Target, a DUF4288 domain-containing protein from Oceanospirillales: MSEWKVYAVKTLYRTKTSGVAHSQAEGYSDEFDMVEERIVTIKARSFDEATKRAEREAEEYASDSFINPFGQQVSWYFTGESVAFEPFDSVPANIEVFSNTYLIPRTMSDEQLGDNVLGVAHENEQNLRLNFLNSELAGFR

Starting binder, a 115-residue nanobody: QVQLQESGGGLVQPGGSLRLSCAASGSNSPIFFAGWYRQPPGKQREWVATIIGDIIIFYADSVKGRFAISRDNAKNTVYLQMNDLKPEDTAVYYCNALVHRKESWGQGTQVTVSS

Here is the predicted structure of the unmutated complex.
């Protein structure tokens, strides 16, 4: 029987915009979606268990929506993309320890997003927070 | 619990300038998606400007070229620089932002443009 540990799970969320824009403002663009990267800690007996629990929480977390200035509904959804790792030190379980939001091209698929953000990529000029989650900072490999 | 607080409103003569600030408290998550709205006396609230990240910026036609929206990640604050103010810009100005994906509204700050 595996022992209980605290895992960290990174999950990715994305916006979906629906409805017809009913106001036109110069510079309106539908070329981007918003993305949130989020890390929660989960007490579990394995990586697989921690991932499954974090993904269930992610579906509930992604229930928010709002109306943009153009009258369109913007809804968040969990992309299904995640990765689990063990923190270096003892950390409290069941808390959020990281969140970052940025834009991506709307043409990027959720799979491409997951590969780019959850896999190690050649991004020397990337956001410092993203770099803190790479193996060089966290010792994760 | 996130709270947005506007400041920088006041009385100004036509042609003058004001800078509004909207600071987030109760969360360390940065403001990413934010905007300004205004409610003129006796009228419905209307959209003024929106900023998403540092690169996507929209303005209502009535303020384009005179107003500039910006944000400061380090201070978790959104700004509205208002130049060449006109009497029709008189309104209560509200900021609106997504902080940690939750939509929040400020209480508003009064801007009065009068000679």
């Amino acid at each position: 029987m595996s022992e209980w540990k605290v895992y960290a799970v990174k999950t990715l969320y994305r916006t979906k915009t629906s409805g017809v824009a009913h106001s036109q403002a110069e510079g309106y663009s539908d070329e981007f979606d918003m993305v949130e990267e989020r890390i929660v800690t989960i007490k579990a007996r394995s990586f697989d268990e921690a991932t499954k629990r974090a993904e269930r929480e992610a579906e509930e977390y992604a229930s928010d929506s709002f109306i943009n200035p153009f009258g369109q509904q913007v809804s968040w959804y969990f992309t299904g993309e995640s990765v689990a790792f063990e923190p270096f030190d003892s950390v409290p379980a069941n808390i959020e320890v990281f969140s970052n939001t940025y834009l991506i091209p709307r043409t990027m698929s959720d799979e491409q997003l997951g590969d780019n953000v959850l896999g190690v990529a050649h991004e020397n000029e990337q956001n410092l927070r993203l770099n803190f989650l790479n193996s060089e900072l966290a010792g994760f490999r | 619990q996130v709270q947005l607080q506007e400041s920088g409103g006041g009385l100004v003569q036509p042609g003058g300038s004001l800078r509004l600030s909207c600071a987030a408290s109760g969360s360390n998550s940065p403001i990413f998606f934010a905007g300004w709205y205004r409610q003129p006396p006796g009228k419905q609230r209307e959209w003024v400007a929106t900023i998403i990240g540092d690169i996507i910026i929209f303005y209502a036609d009535s303020v384009k070229g005179r107003f500039a929206i910006s944000r400061d990640n380090a201070k978790n604050t959104v700004y509205l620089q208002m130049n060449d103010l006109k009497p029709e810009d008189t309104a209560v100005y509200y900021c609106n932002a997504l902080v940690h994906r939750k939509e929040s509204w400020g209480q508003g700050t009064q801007v009065t443009v009068s000679s």

The site centred on target strands carrying Met34, Phe66, Trp76 and Leu103, with loops at Ala25 to Ser29 and Pro69 to Phe70 and a helix bearing Tyr61. Numbering is sequential along each chain and follows no antibody scheme.

In the starting binder, CDR1 Phe32 and Phe33 both touched target Met34, and three CDR2 isoleucines gathered around target Leu103. CDR2 Phe58 and framework Trp47 lay against the target's loops, where framework Lys64 formed a salt bridge with target Glu26. In CDR3, Leu98 met target Phe66, while Arg101 and Lys102 paired with acidic target residues.

All structures and binding outcomes here were computational estimates, and none was measured. Each mutant was made from and compared with the current lead, initially the starting binder.

## Mutant 1: Phe58Tyr and Leu98Met

Together, Phe58Tyr and Leu98Met were predicted to leave the binder holding the target far less tightly. Binder Phe58 had touched target Gly27, Tyr28 and Phe70, and binder Leu98 had rested on target Phe66. The mutant could not be placed reliably, and neither swap could be blamed individually. The current lead stood.

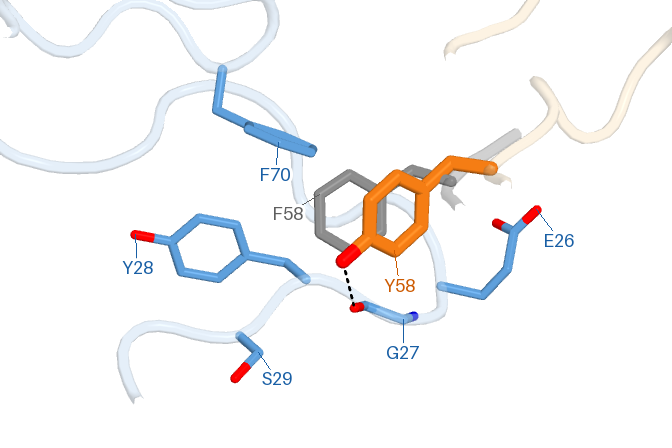
Phe58Tyr, with the old side chain in gray, the new one in orange, and target Glu26, Gly27, Tyr28, Ser29 and Phe70 in blue. The close-ups each come from a single predicted structure, whose polar contacts are dashed; the discussion ignores those that don't recur across predictions.

## Mutant 2: Phe32Trp and Phe58Tyr

Grafting Phe32Trp and Phe58Tyr onto the current lead greatly loosened its predicted grip. Binder Phe32 had nestled among target Met34, Thr101, Tyr102 and Leu103. Both swaps enlarged an interface aromatic, but no dependable complex emerged, and this mutant could not separate their effects. The pair was dropped.

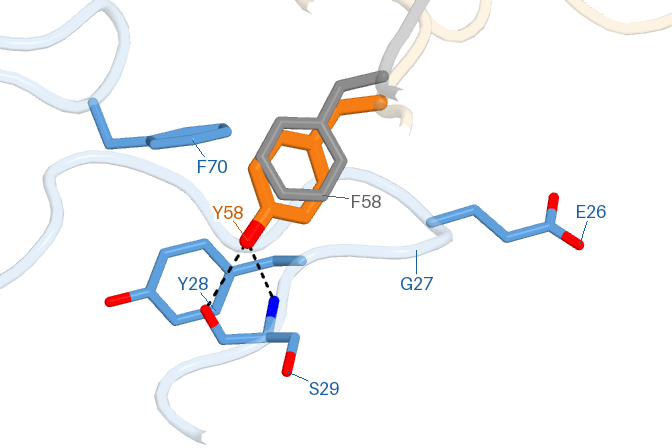
Phe58Tyr beside target Gly27, Tyr28, Ser29 and Phe70.

## Mutant 3: Gly53Ala

The computed consequence of Gly53Ala in CDR2 was weakened binding. The glycine had made no consistent contact, whereas alanine reached target Leu103. Meanwhile, binder Trp47 lost target Phe70. The added methyl may have shifted the binder's seating, and the swap was not kept.

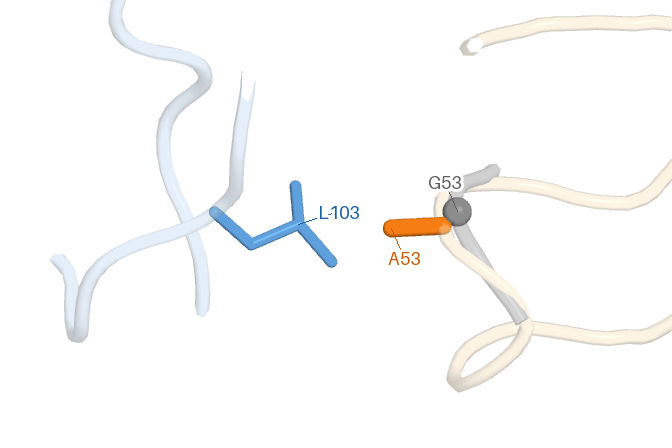
Gly53Ala beside target Leu103.

## Mutant 4: Ile52Val

Predicted binding after Ile52Val in CDR2 was about the same. Valine touched target Met34 and Leu103 just as isoleucine had, suggesting that the extra carbon contributed little. The current lead retained isoleucine.

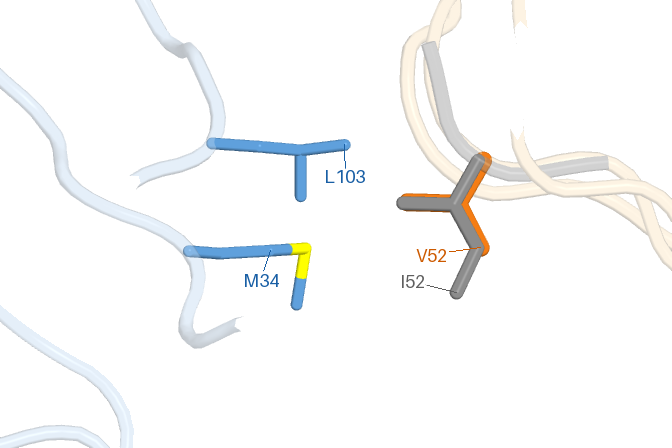
Ile52Val with target Met34 and Leu103.

## Mutant 5: Phe32Tyr

Phe32Tyr was expected to leave the binder far more loosely attached. The phenylalanine's contacts with target Met34 and Thr101 to Leu103 gave way to an uncertain placement. Tyrosine added only a hydroxyl, so this spot may have lacked either room or a hydrogen-bond partner for it. The swap was discarded.

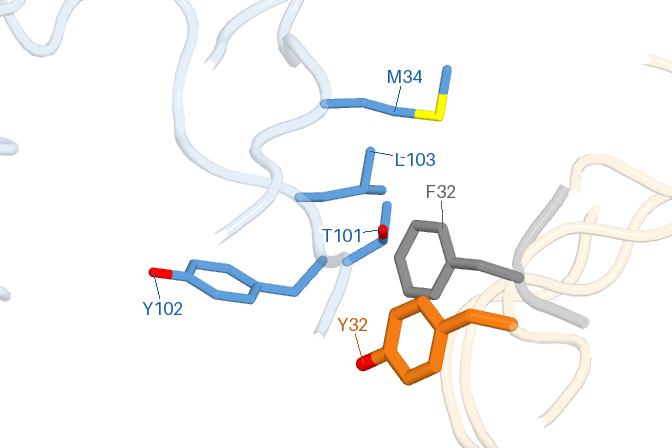
Phe32Tyr among target Met34, Thr101, Tyr102 and Leu103.

## Mutant 6: Leu98Glu

Putting Leu98Glu into the current lead sharply loosened its modelled grip. Leucine had offered a nonpolar surface to target Phe66, and burying a carboxylate there would probably be costly, although no trustworthy complex was available to confirm this. Leucine stayed.

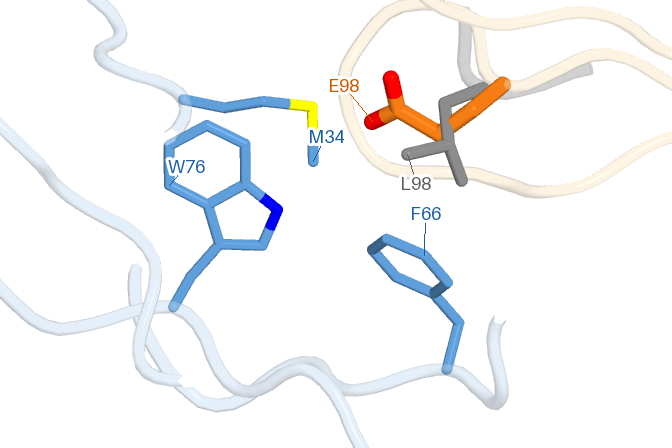
Leu98Glu near target Met34, Phe66 and Trp76.

## Mutant 7: Phe33Ile

The predicted result of Phe33Ile was greatly weakened binding. The binder's ring had spanned target Met34 and Phe66, while the mutant found no convincing fit. Isoleucine, smaller and branched close to the backbone, may have been the wrong shape to cover both. It was not adopted.

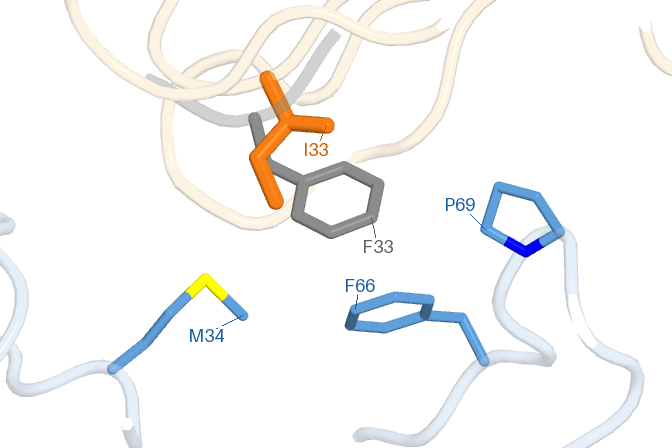
Phe33Ile with target Met34, Phe66 and Pro69.

## Mutant 8: Thr50Met

Computed binding after Thr50Met in CDR2 was far weaker. Threonine had only grazed target Pro69, and the mutant's position was unresolved, so contacts did not explain the loss. There may have been no space for a longer side chain. The current lead was unchanged.

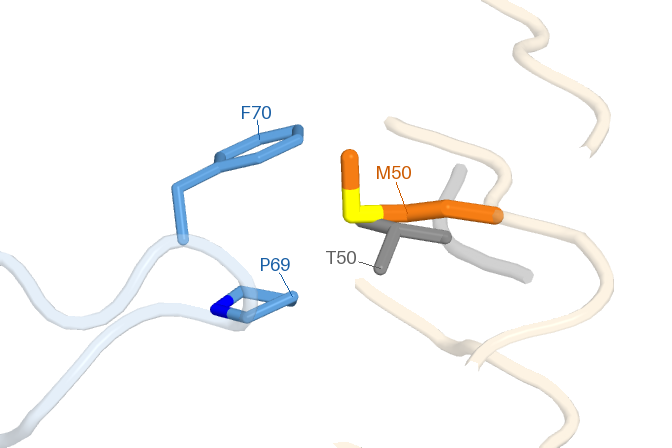
Thr50Met near target Pro69 and Phe70.

## Mutant 9: Phe32Trp

On its own, Phe32Trp was predicted to leave the binder binding far less tightly. No reliable complex formed, perhaps because the indole was too large for the space phenylalanine had filled between target Met34 and Thr101 to Leu103. The swap was rejected, and could alone have accounted for the loss in mutant 2.

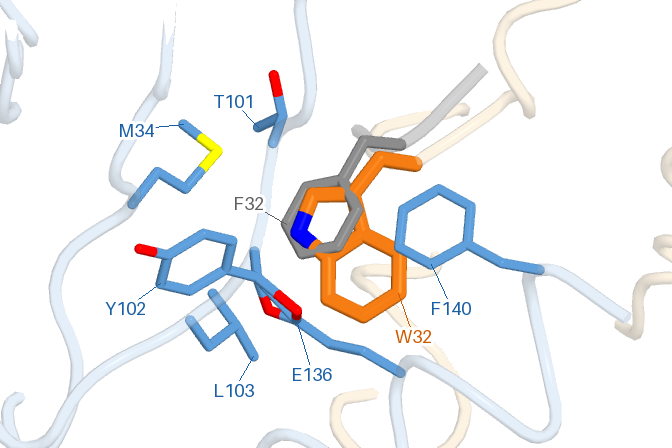
Phe32Trp with target Met34, Thr101, Tyr102, Leu103, Glu136 and Phe140.

## Mutant 10: Arg101Ile

Grafting Arg101Ile onto the current lead improved its predicted grip. This CDR3 arginine had formed salt bridges with target Glu36 and Asp64, hydrogen-bonded to the target's Tyr61 backbone, and leaned on Tyr61 and Trp76. Isoleucine gave up those polar links, settled against target Glu36, Tyr61, Ala62 and Trp76, and made a backbone hydrogen bond to Trp76. Nonpolar packing beside two aromatic rings may have been worth more than salt bridges, which must compete with water.

Elsewhere, binder Ser29 and His100 gained hydrogen bonds to target Ser99, and binder Leu98 reached target Trp76. Binder Trp47 lost target Phe70, and binder Ile52 and Ile55 lost target Leu103. This mutant became the current lead.

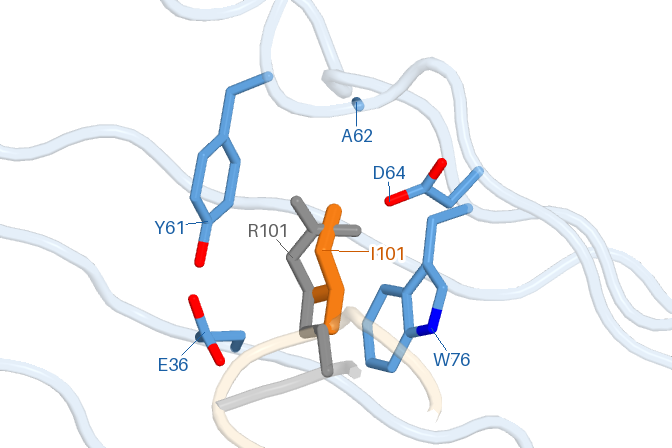
Arg101Ile among target Glu36, Tyr61, Ala62, Asp64 and Trp76.

## Mutant 11: Phe32Asn and Lys102Tyr

The modelled consequence of Phe32Asn with Lys102Tyr was severely weakened binding. One swap removed the ring lying on target Met34 and Thr101 to Leu103, and the other removed the charge paired with target Asp64. Either could have mattered, and the mutant had no credible placement. Neither was kept.

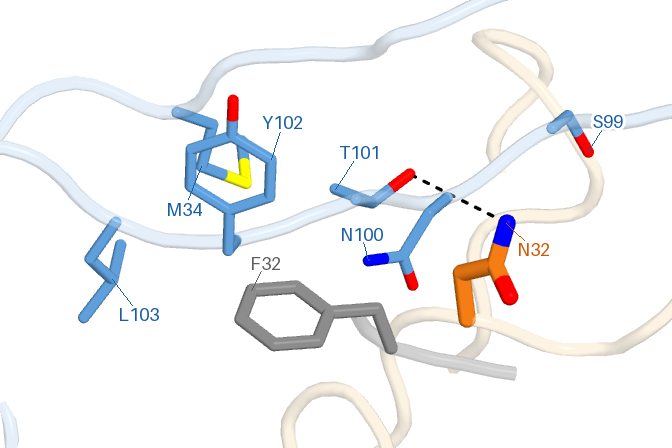
Phe32Asn beside target Met34 and Ser99 to Leu103.

## Mutant 12: Glu103Gln

Predicted binding after Glu103Gln in CDR3 was weaker. Both side chains touched target Phe66, and binder Ile56 even gained a contact with target Phe32, so contacts did not account for the decline. The negative charge may have helped indirectly. Glutamate was retained.

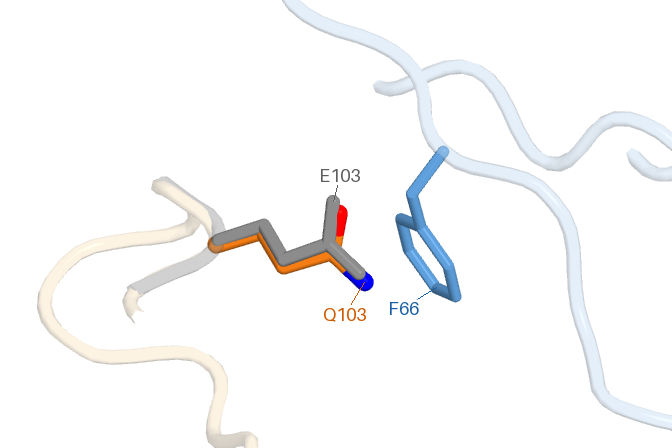
Glu103Gln next to target Phe66.

## Mutant 13: Ile56Leu

Ile56Leu in CDR2 was expected to leave the binder holding the target more tightly. Leucine met target Leu103 as isoleucine had, and binder Ile55 regained its own contact there. However, binder Lys64 lost its salt bridge to target Glu26, and binder His100 its hydrogen bond to target Ser99. Moving the side chain's branch point may have let CDR2 fit more snugly. The swap joined Arg101Ile in the current lead.

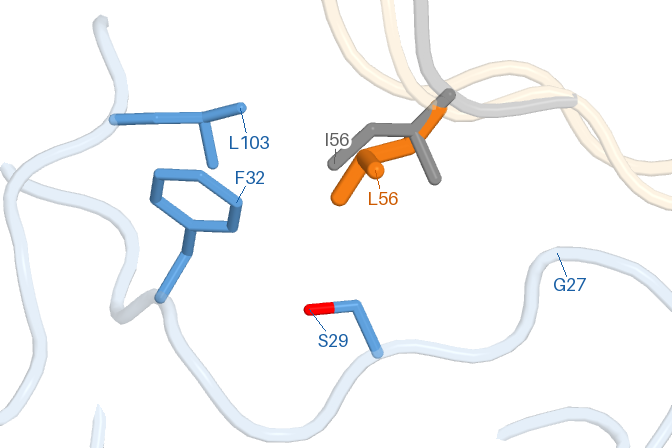
Ile56Leu with target Gly27, Ser29, Phe32 and Leu103.

## Mutant 14: Phe33Leu

Adding Phe33Leu to the current lead loosened its computed grip. Leucine still reached target Met34 and Phe66, and binder Ile52, Lys64 and His100 recovered their links to target Leu103, Glu26 and Ser99, respectively. Those gains left the decline unexplained, though a flat ring probably covered this patch better than leucine or isoleucine could. Phenylalanine stayed.

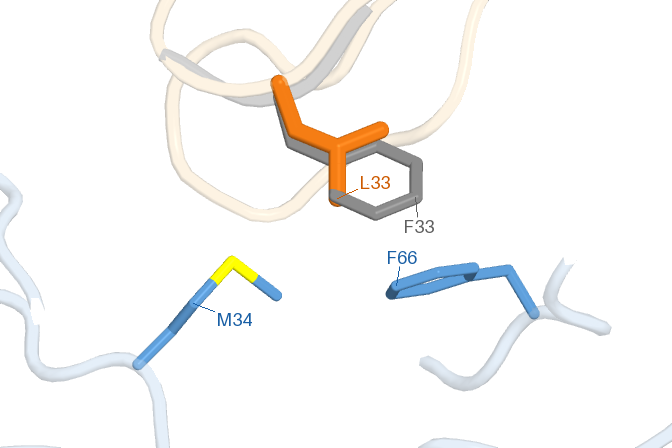
Phe33Leu against target Met34 and Phe66.

## Mutant 15: Phe58Tyr and Ile101Leu

The predicted consequence of Phe58Tyr with Ile101Leu was strengthened binding. Binder Tyr58 kept target Gly27, Tyr28 and Phe70, lost a contact with Ala25, and added a hydrogen bond to the target's Ser29 backbone. Binder Leu101 kept all of isoleucine's contacts and also reached target Tyr13. The salt bridge from binder Lys64 to target Glu26 returned.

Either swap could have supplied the gain, and both entered the current lead. Tyrosine's acceptance here also suggested, without proving it, that Leu98Met had been the problem in mutant 1.

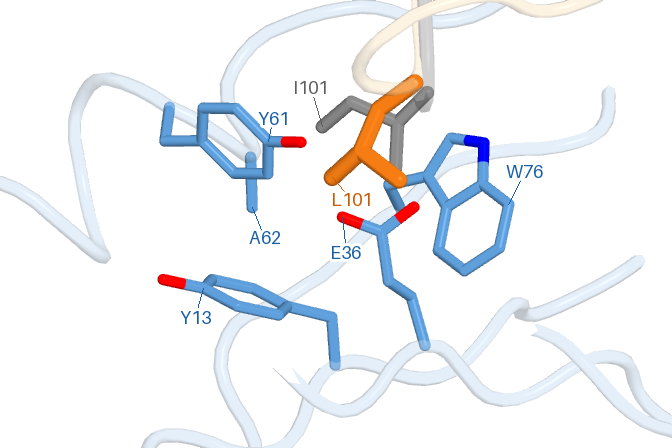
Ile101Leu among target Tyr13, Glu36, Tyr61, Ala62 and Trp76.

## Mutant 16: Tyr58His

Modelled binding after Tyr58His was weaker. Histidine touched target Gly27 and Phe70 but lost Tyr28, and its hydrogen bond went to the backbone of target Gly27 instead of Ser29. The smaller, more polar ring probably filled the space between the loops less well. Tyrosine was kept.

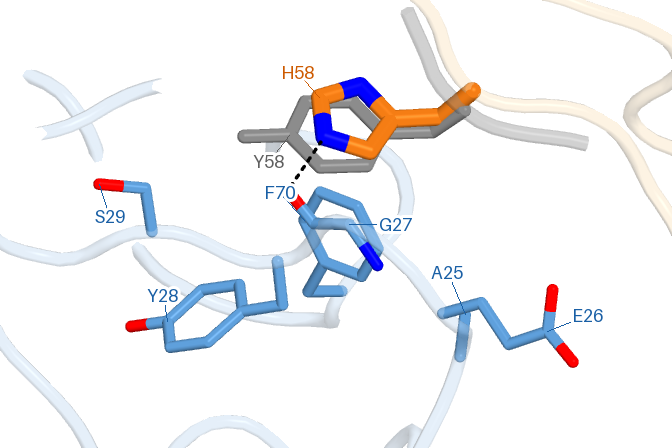
Tyr58His beside target Ala25 to Ser29 and Phe70.

## Mutant 17: Tyr58Arg

Tyr58Arg was predicted to leave the binder binding far less tightly. Arginine touched only target Gly27 and hydrogen-bonded to its backbone, giving up target Tyr28, Ser29 and Phe70. A hydrogen bond apparently could not replace aromatic packing here, and the current lead stood.

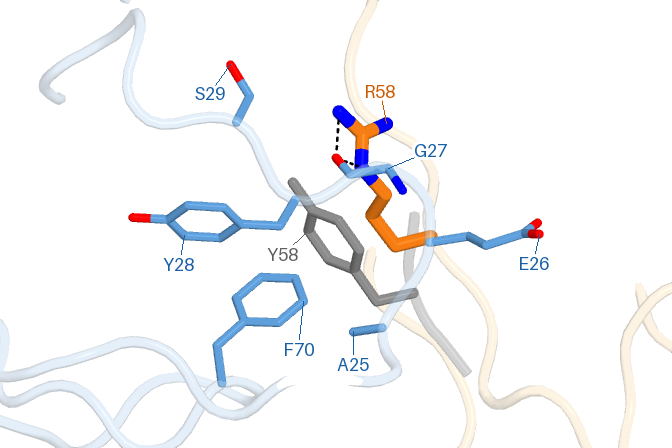
Tyr58Arg beside target Ala25 to Ser29 and Phe70.

## The resulting design

The best design overall: QVQLQESGGGLVQPGGSLRLSCAASGSNSPIFFAGWYRQPPGKQREWVATIIGDILIYYADSVKGRFAISRDNAKNTVYLQMNDLKPEDTAVYYCNALVHLKESWGQGTQVTVSS

It carried Ile56Leu, Phe58Tyr and Arg101Leu relative to the start. Its interface was modelled with confidence, and its predicted binding was far stronger than the starting binder's.

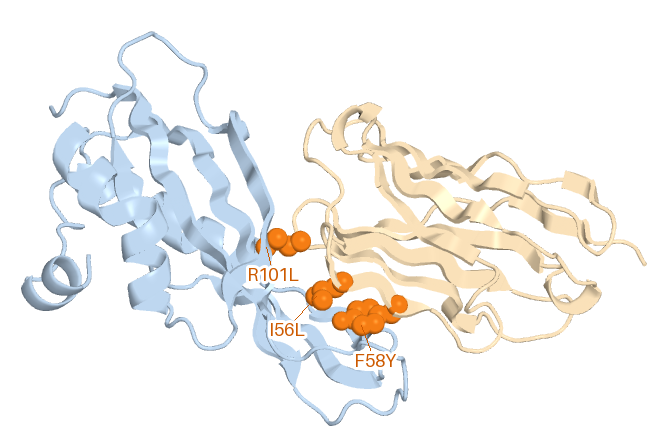
The whole final complex, with the target in pale blue, the binder in pale orange, and binder Leu56, Tyr58 and Leu101 as orange spheres.

## What the target wanted

The predictions favored closely fitted aromatic and aliphatic side chains. In CDR1, that meant phenylalanine at 32, against target Met34 and Thr101 to Leu103, and at 33, across target Met34 and Phe66. In CDR2, they favored leucine at 56 beside target Phe32 and Leu103, and a six-membered aromatic ring at 58, where tyrosine could also bond to the target backbone. Binder position 52 accepted isoleucine or valine.

In CDR3, they favored a branched nonpolar residue over arginine at 101, against target Tyr61 and Trp76, despite the acidic residues nearby. The best design also retained Leu98 and Glu103 on target Phe66, and Lys102 paired with target Asp64, although that lysine was never tested alone.

The predictions argued against enlarging binder Phe32 or making it polar, replacing binder Phe33 with an aliphatic residue, and putting histidine or arginine at 58. They also disfavored glutamate at 98, glutamine at 103, and added bulk at binder Thr50 or Gly53, even though those two residues had made little contact with the target.